Biochemist: An aspartate sits right beside an arginine on one strand of our target, a DUF3006 domain-containing protein from Halolactibacillus.

The target sequence is: MKTVAVIDRFSDQDTAVILVESVQKEFVVKQAELPQEAKPNDYLDVEIIGQTLRIIGINHEETSSRKTSIQDKMAKLRAKNSGVSRRRR

The starting minibinder is: MSEEERRRFRDELRRKAERGEPISLEDIERVFGVSRREARFILEIFNFLLERARRQGVVVSPSYALRRAARGIRLFGASEEAVEYFKLENQ

Computed backbone of the complex, before any changes:
Amino acid sequence: MKTVAVIDRFSDQDTAVILVESVQKEFVVKQAELPQEAKPNDYLDVEIIGQTLRIIGINHEETSSRKTSIQDKMAKLRAKNSGVSRRRR
Amino acid sequence: MSEEERRRFRDELRRKAERGEPISLEDIERVFGVSRREARFILEIFNFLLERARRQGVVVSPSYALRRAARGIRLFGASEEAVEYFKLENQ
């Protein structure tokens, strides 16, 4: 099964936590299995084969789209919290 | 706390979540290195994700739900508004 995943974080032991929404599972992989430029919050094209995760590469379009979406959501959240107060400041 | 201790607590928390055993705020604080406030919101989102999965008849890994909840708080902050926004987006 081919799907999109996200790098949640790097761990202290040269591993990375990968979250796969389509199957609602986490995977732990070695950082050496990741593309060299990969970093937390990057999105990956992956293949799930049984209980294993195969990393295909960085999905740059999904990474950029998700970053913009998160920034937009944060802006809306802050505007909702600070609607009237923000205008007075 | 040493990395071996944190790994041990993480493995224990994973097992508790998978068995459906109650997860304490202390468990979340130790494993994720977060404040009590953050841990409370993480637990709230975690329970929301499990309940959503049950309602929808889908299988969710409890360890995934817990990690997803921690990620949500890390990205959007530990506030009631952020949690409500998360819930609305993940209905």
């Amino acid at each position: 099964m081919k799907t999109v995943a996200v790098i949640d974080r790097f761990s202290d032991q040269d591993t990375a936590v990968i979250l796969v929404e389509s199957v609602q599972k986490e995977f732990v992989v070695k950082q050496a299995e990741l593309p060299q430029e990969a970093k937390p919050n990057d999105y990956l094209d992956v293949e799930i084969i049984g209980q294993t995760l195969r990393i295909i590469g960085i999905n740059h379009e999904e990474t950029s789209s998700r970053k913009t979406s998160i920034q937009d959501k944060m802006a809306k959240l802050r505007a909702k919290n600070s609607g009237v107060s923000r205008r007075r400041r | 706390m040493s990395e071996e201790e944190r790994r041990r607590f993480r493995d224990e928390l994973r097992r508790k979540a998978e068995r459906g055993e109650p997860i304490s705020l202390e468990d979340i604080e130790r494993v994720f290195g977060v404040s009590r406030r953050e841990a409370r919101f993480i637990l709230e989102i975690f329970n929301f994700l499990l309940e959503r999965a049950r309602r929808q008849g889908v299988v969710v890994s409890p360890s995934y739900a817990l990690r997803r909840a921690a990620r949500g708080i890390r990205l959007f902050g530990a506030s009631e508004e952020a949690v409500e926004y998360f819930k609305l987006e993940n209905q």

How does the binder meet that aspartate, D8?

Structural biologist: Its fourth helix lies across D8 and the neighboring strands, while F76 and its fifth helix meet a target helix. Every structure and effect we discuss is a prediction, with no binding measurements behind it.

Biochemist: What do R67K and R71S do to the binder?

Structural biologist: The mutant ranks far worse. In the fourth helix, R67 pairs with target E26, and R71 with D8 while hydrogen-bonding to N41. The mutant cannot be placed reliably on the target, so its contacts are unknown.

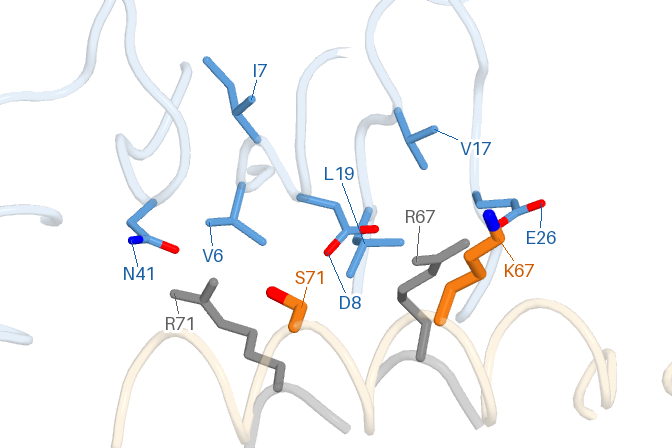
R67K and R71S near target D8, E26 and N41, with old side chains gray, new ones orange and target residues blue. In every panel, a dashed line is a polar contact in that particular model; the text counts only contacts that most of the models share.

Biochemist: And R68E, in the same helix?

Structural biologist: Predicted affinity falls. The salt bridge to target E21 gives way to contact with L19. Putting an acid near E21 probably costs more than that contact returns.

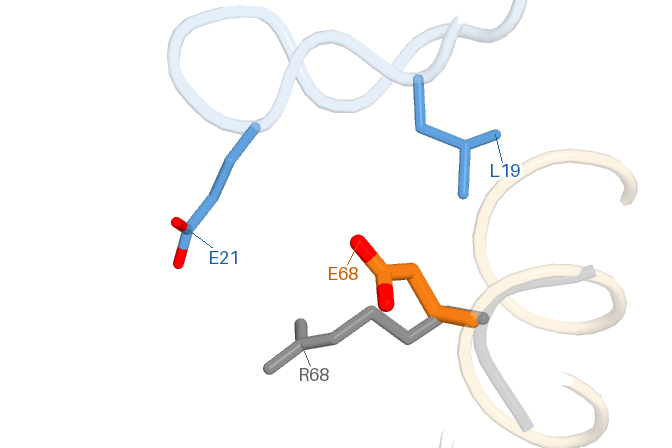
R68E beside target L19 and E21.

Biochemist: What about F41L, L50M and V59E?

Structural biologist: Predicted binding is essentially unchanged, and the starting design stays. Positions 41 and 50, in the third helix, have no lasting target contact, and loop residue 59 only grazes target V23 and Q24 either way.

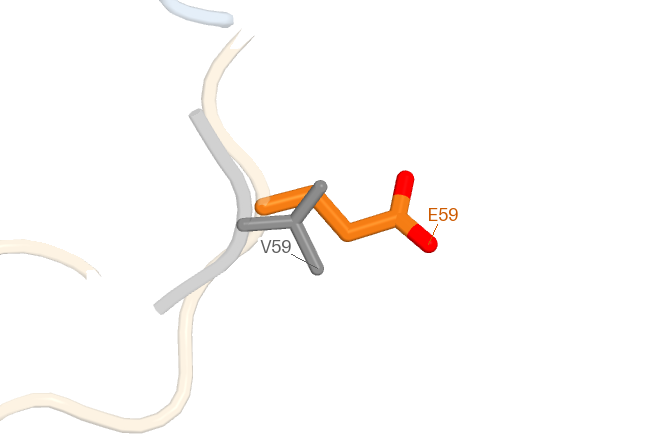
V59E, with no target residue close enough to draw.

Biochemist: Suppose we take R71Q with R74E?

Structural biologist: Predicted affinity falls sharply. Both arginines form salt bridges with target D8, and R74 also hydrogen-bonds to its backbone. Q71 keeps only the bond to N41, and E74 disengages. R67 picks up D8, apparently without compensating.

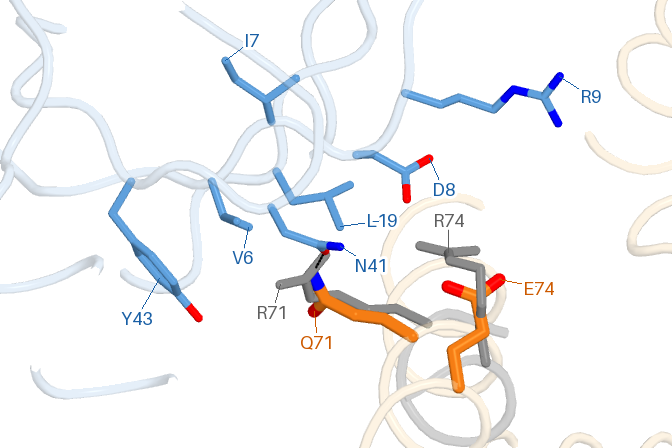
R71Q and R74E around target D8, R9 and N41.

Biochemist: How does D27A fare?

Structural biologist: It ranks better and becomes the current lead. Neither side chain at this second-helix position holds on to the target, so contacts don't explain the gain.

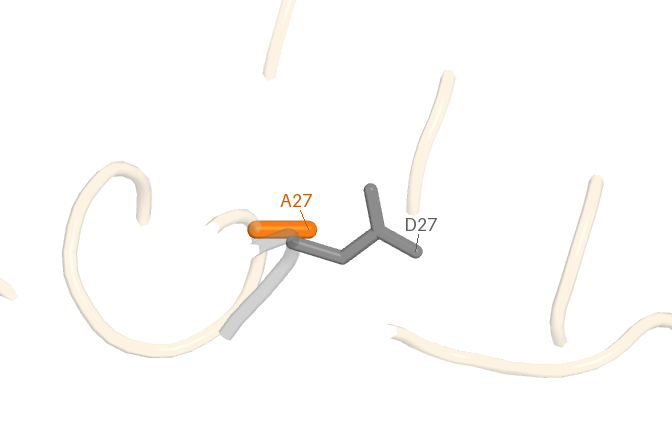
D27A, with no target residue within drawing range.

Biochemist: And R68K with F76M?

Structural biologist: Predicted binding is reduced. K68 preserves the salt bridge to target E21, but where F76 rests against target I70, K73, M74 and L77, methionine reaches only M74. Losing the broad ring is the likelier cause, though the mutations aren't separated.

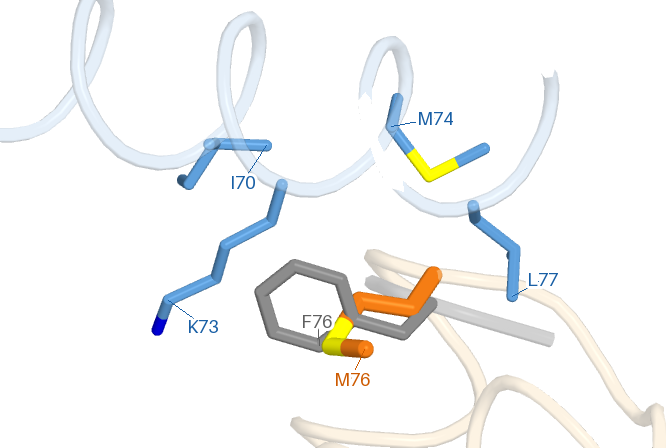
F76M against target I70, K73, M74 and L77.

Biochemist: What comes of Q56K and V58M?

Structural biologist: Predicted affinity rises, making this the current lead. These positions, in the third helix and following loop, make no persistent target contact before or after, leaving the reason unclear.

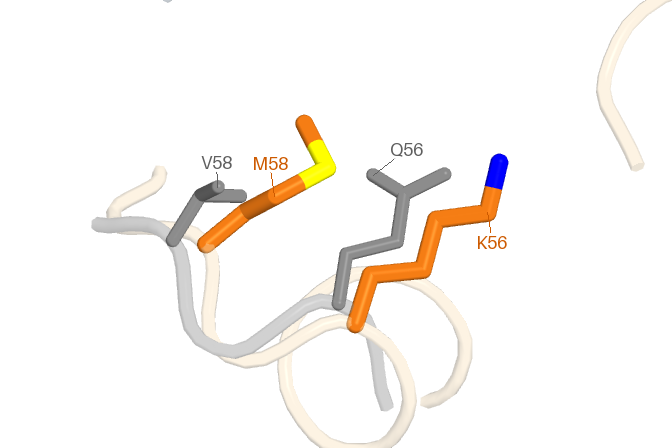
V58M and Q56K, with no target residue near enough to show.

Biochemist: How about I23L with R67Y?

Structural biologist: The mutant ranks better, and both mutations carry forward. Loop residue 23 stays off the target. Tyrosine gives up R67's salt bridge to target E26 but keeps contact with V17 and removes a positive charge near R9. Binder F32 now touches R9, and Y64 gains a backbone hydrogen bond with E26. A neutral ring may suit this partly hydrophobic patch, although I23L could contribute.

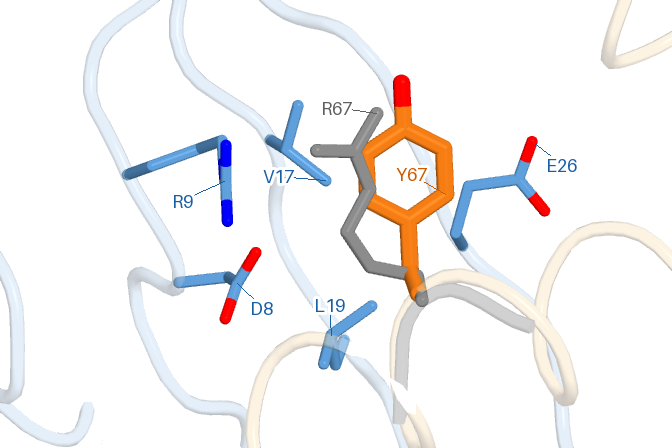
R67Y among target R9, V17, L19 and E26.

Biochemist: What happens with R14D and L75F?

Structural biologist: This pair ranks worse. F75, in the fourth helix, settles against target I70, which leucine only brushes, but the first helix loses R14's salt bridge to target E26. That loss may outweigh the added packing.

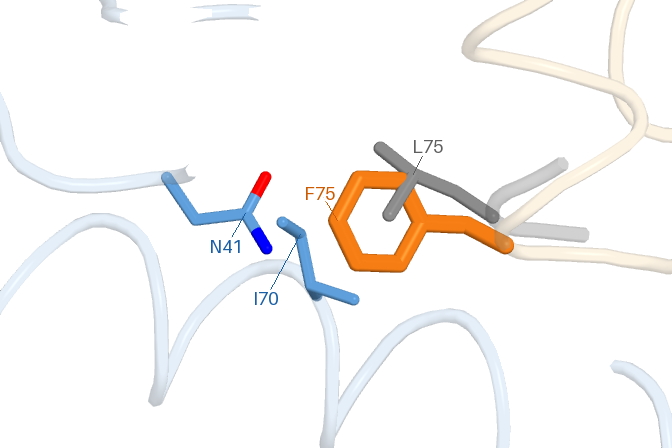
L75F near target N41 and I70.

Biochemist: And V60L, A70L and E89I together?

Structural biologist: Predicted binding is greatly reduced. Loop residue 60 still touches target Q24. L70, in the fourth helix, presses on target R9, which binder F32 leaves. I89, in the fifth, touches target K73 but cannot keep glutamate's salt bridge. Crowding and lost charge pairing are both plausible causes.

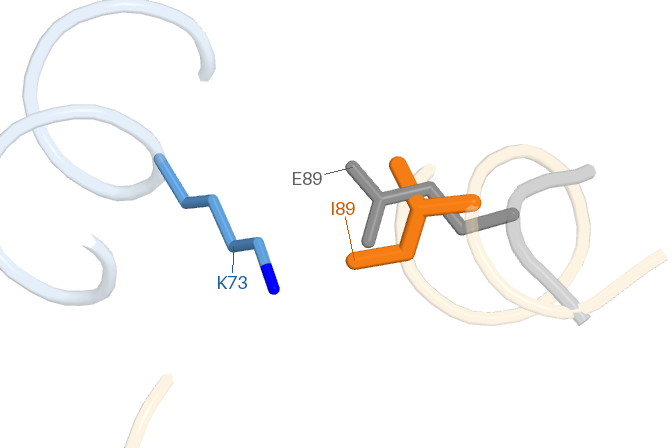
E89I beside target K73.

Biochemist: What do R10D and R68M give?

Structural biologist: A steep fall in predicted affinity. M68 lies against target L19, which R68 by now only skims. In the first helix, R10's salt bridge to target D12 disappears, and aspartate would tend to repel that acid. Binder S63 also loses its hydrogen bond to target E26.

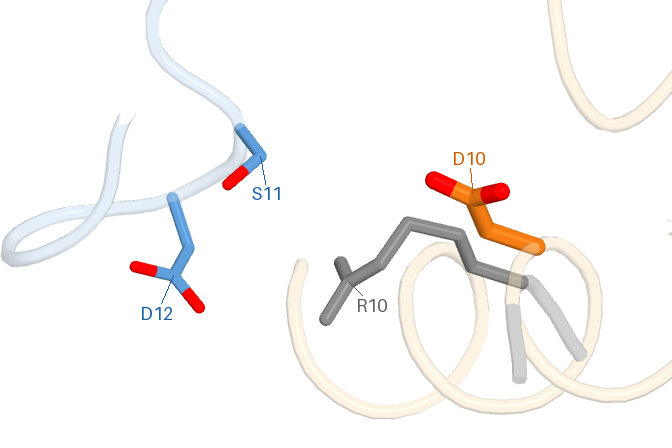
R10D near target S11 and D12.

Biochemist: What about F32W alone?

Structural biologist: It ranks worse. Either ring on the second helix contacts target R9, but binder Y64 loses contact with target E21, and E89 packs less against K73. Despite new contacts elsewhere, the larger ring may shift the fit unfavorably.

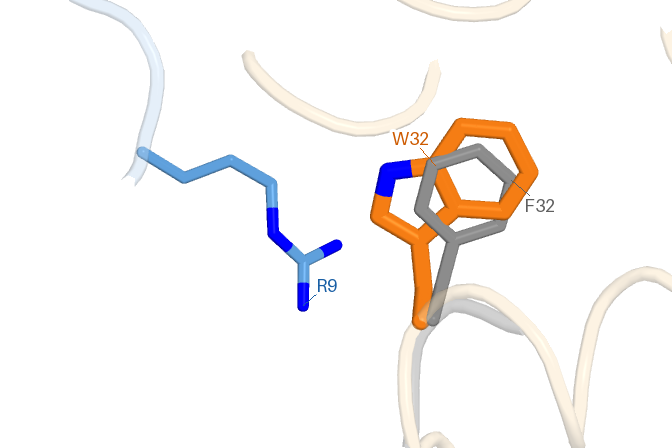
F32W against target R9.

Biochemist: And F46I with L75E?

Structural biologist: Predicted affinity falls. Position 46, in the third helix, stays clear of the target. E75 meets target I70, a hydrophobic partner that probably suits a charge poorly, and binder R14 loses its pairing with target E26.

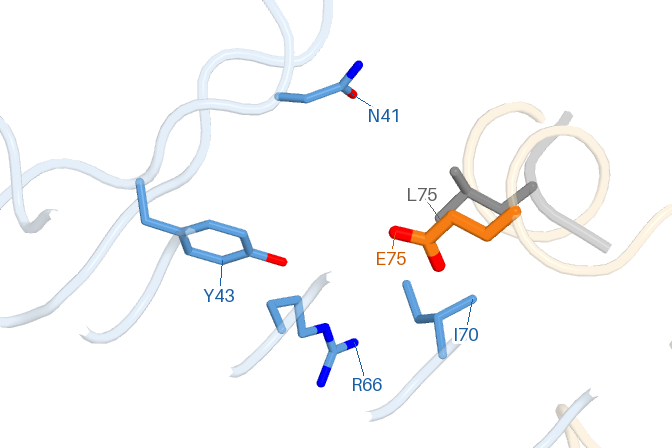
L75E among target N41, Y43, R66 and I70.

Biochemist: How do D11E, V59E and Y85L fare?

Structural biologist: Predicted binding is improved, and this becomes the current lead. Residue 11, in the first helix, makes no lasting contact, and 59 still just grazes target Q24. In the fifth helix, Y85 touches target K73, whereas leucine reaches L77 too. Binder Y67 also spreads onto target L19 and E26. Better hydrophobic packing is plausible, but no mutation is isolated.

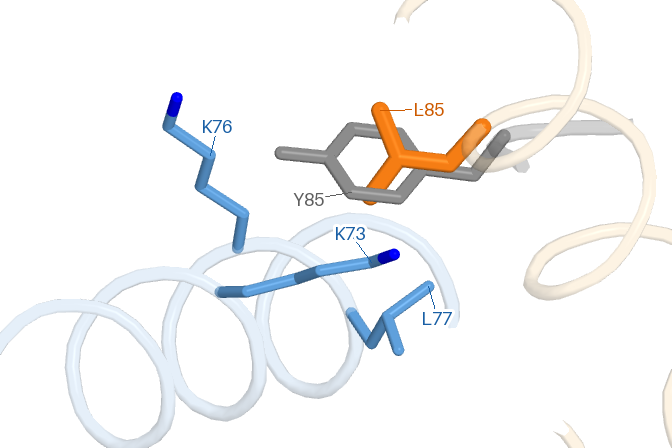
Y85L beside target K73, K76 and L77.

Biochemist: What about F32V and S63D?

Structural biologist: The mutant ranks far worse. Valine no longer reaches target R9. In the fourth helix, serine's hydrogen bond to target E26 becomes an acid facing an acid, which is likely repulsive. Binder R10 and R14 lose their salt bridges too.

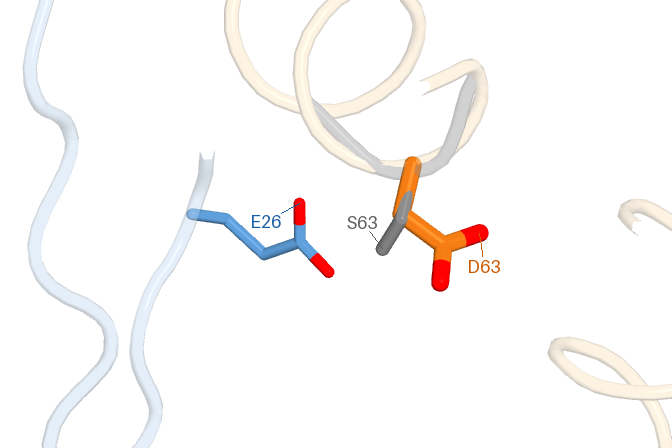
S63D next to target E26.

Biochemist: And F32I, R74Y and F76Y?

Structural biologist: Predicted binding is reduced. I32 hardly reaches target R9, Y74 gives up arginine's hold on target D8, and Y76 keeps target I70, K73 and M74 but misses L77. The R10 and R14 salt bridges also go, so any of several losses could matter.

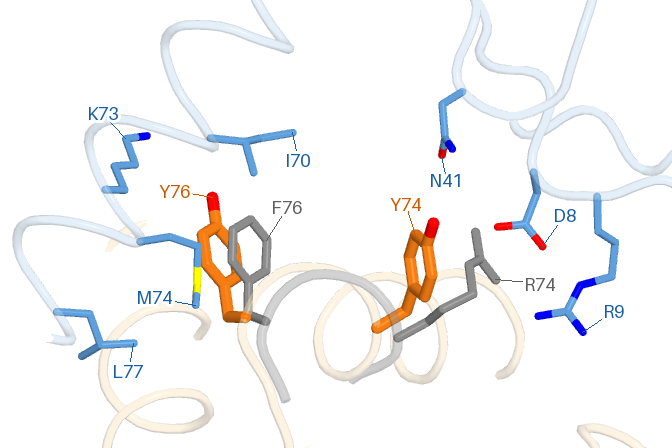
F76Y and R74Y with target D8, R9, I70, M74 and L77.

Biochemist: What follows from F76N and A82V?

Structural biologist: Predicted affinity drops steeply. Small, polar N76 only brushes target I70, probably leaving the hydrophobic patch uncovered. V82, in the fifth helix, loses alanine's faint contact with target L77.

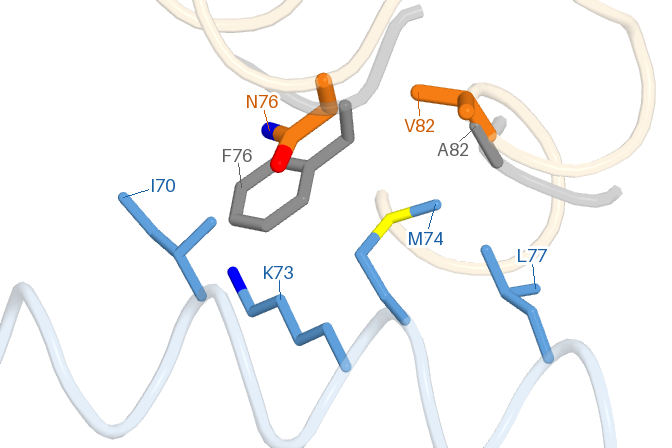
F76N and A82V near target I70, K73, M74 and L77.

Biochemist: And A70R with R74S?

Structural biologist: That ranks worse. R70 takes over a salt bridge to target D8, close to positive R9, while S74 makes no lasting contact. The relocated arginine doesn't replace R74's bond to the D8 backbone, which may explain the shortfall.

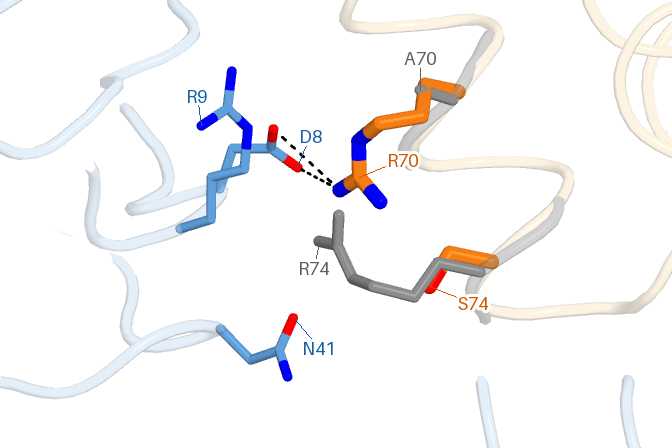
R74S and A70R around target D8, R9 and N41.

Biochemist: Which design comes out best overall?

Structural biologist: The one carrying D11E, I23L, D27A, Q56K, V58M, V59E, R67Y and Y85L. It ranks far better than the start, with a confidently predicted interface.

Its sequence is: MSEEERRRFREELRRKAERGEPLSLEAIERVFGVSRREARFILEIFNFLLERARRKGMEVSPSYALYRAARGIRLFGASEEAVELFKLENQ

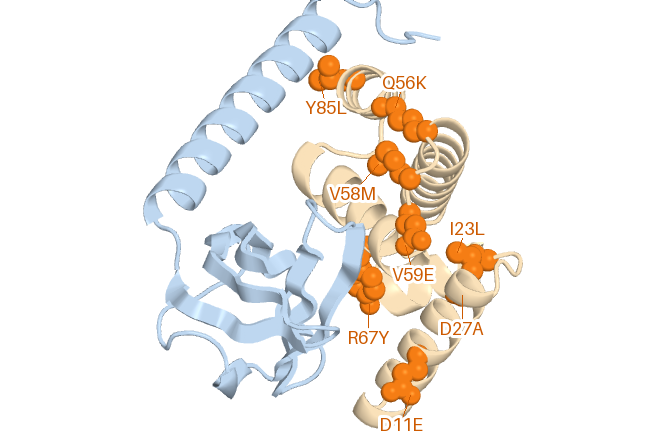
The final complex, with the target pale blue, the binder pale orange and side chains changed from the start as orange spheres.

Biochemist: So what does this target want from a binder?

Structural biologist: The predictions favor arginines at binder positions 71 and 74 around target D8, and at 10 and 14 facing D12 and E26. On the target's strands, they favor a small hydrogen-bonding serine at 63 beside E26, tyrosines at 64 and 67 over the L19 patch, and phenylalanine at 32 against R9. On its helix, they favor F76 and L85 for hydrophobic packing, with E89 pairing with K73.

They disfavor acids at binder positions 10, 14, 63, 68, 74 and 75, a larger or smaller side chain at 32, and giving up phenylalanine at 76. Most of those mutations come in combinations, so their individual roles remain inferences, and some predicted gains arise away from the interface, where contacts offer no explanation.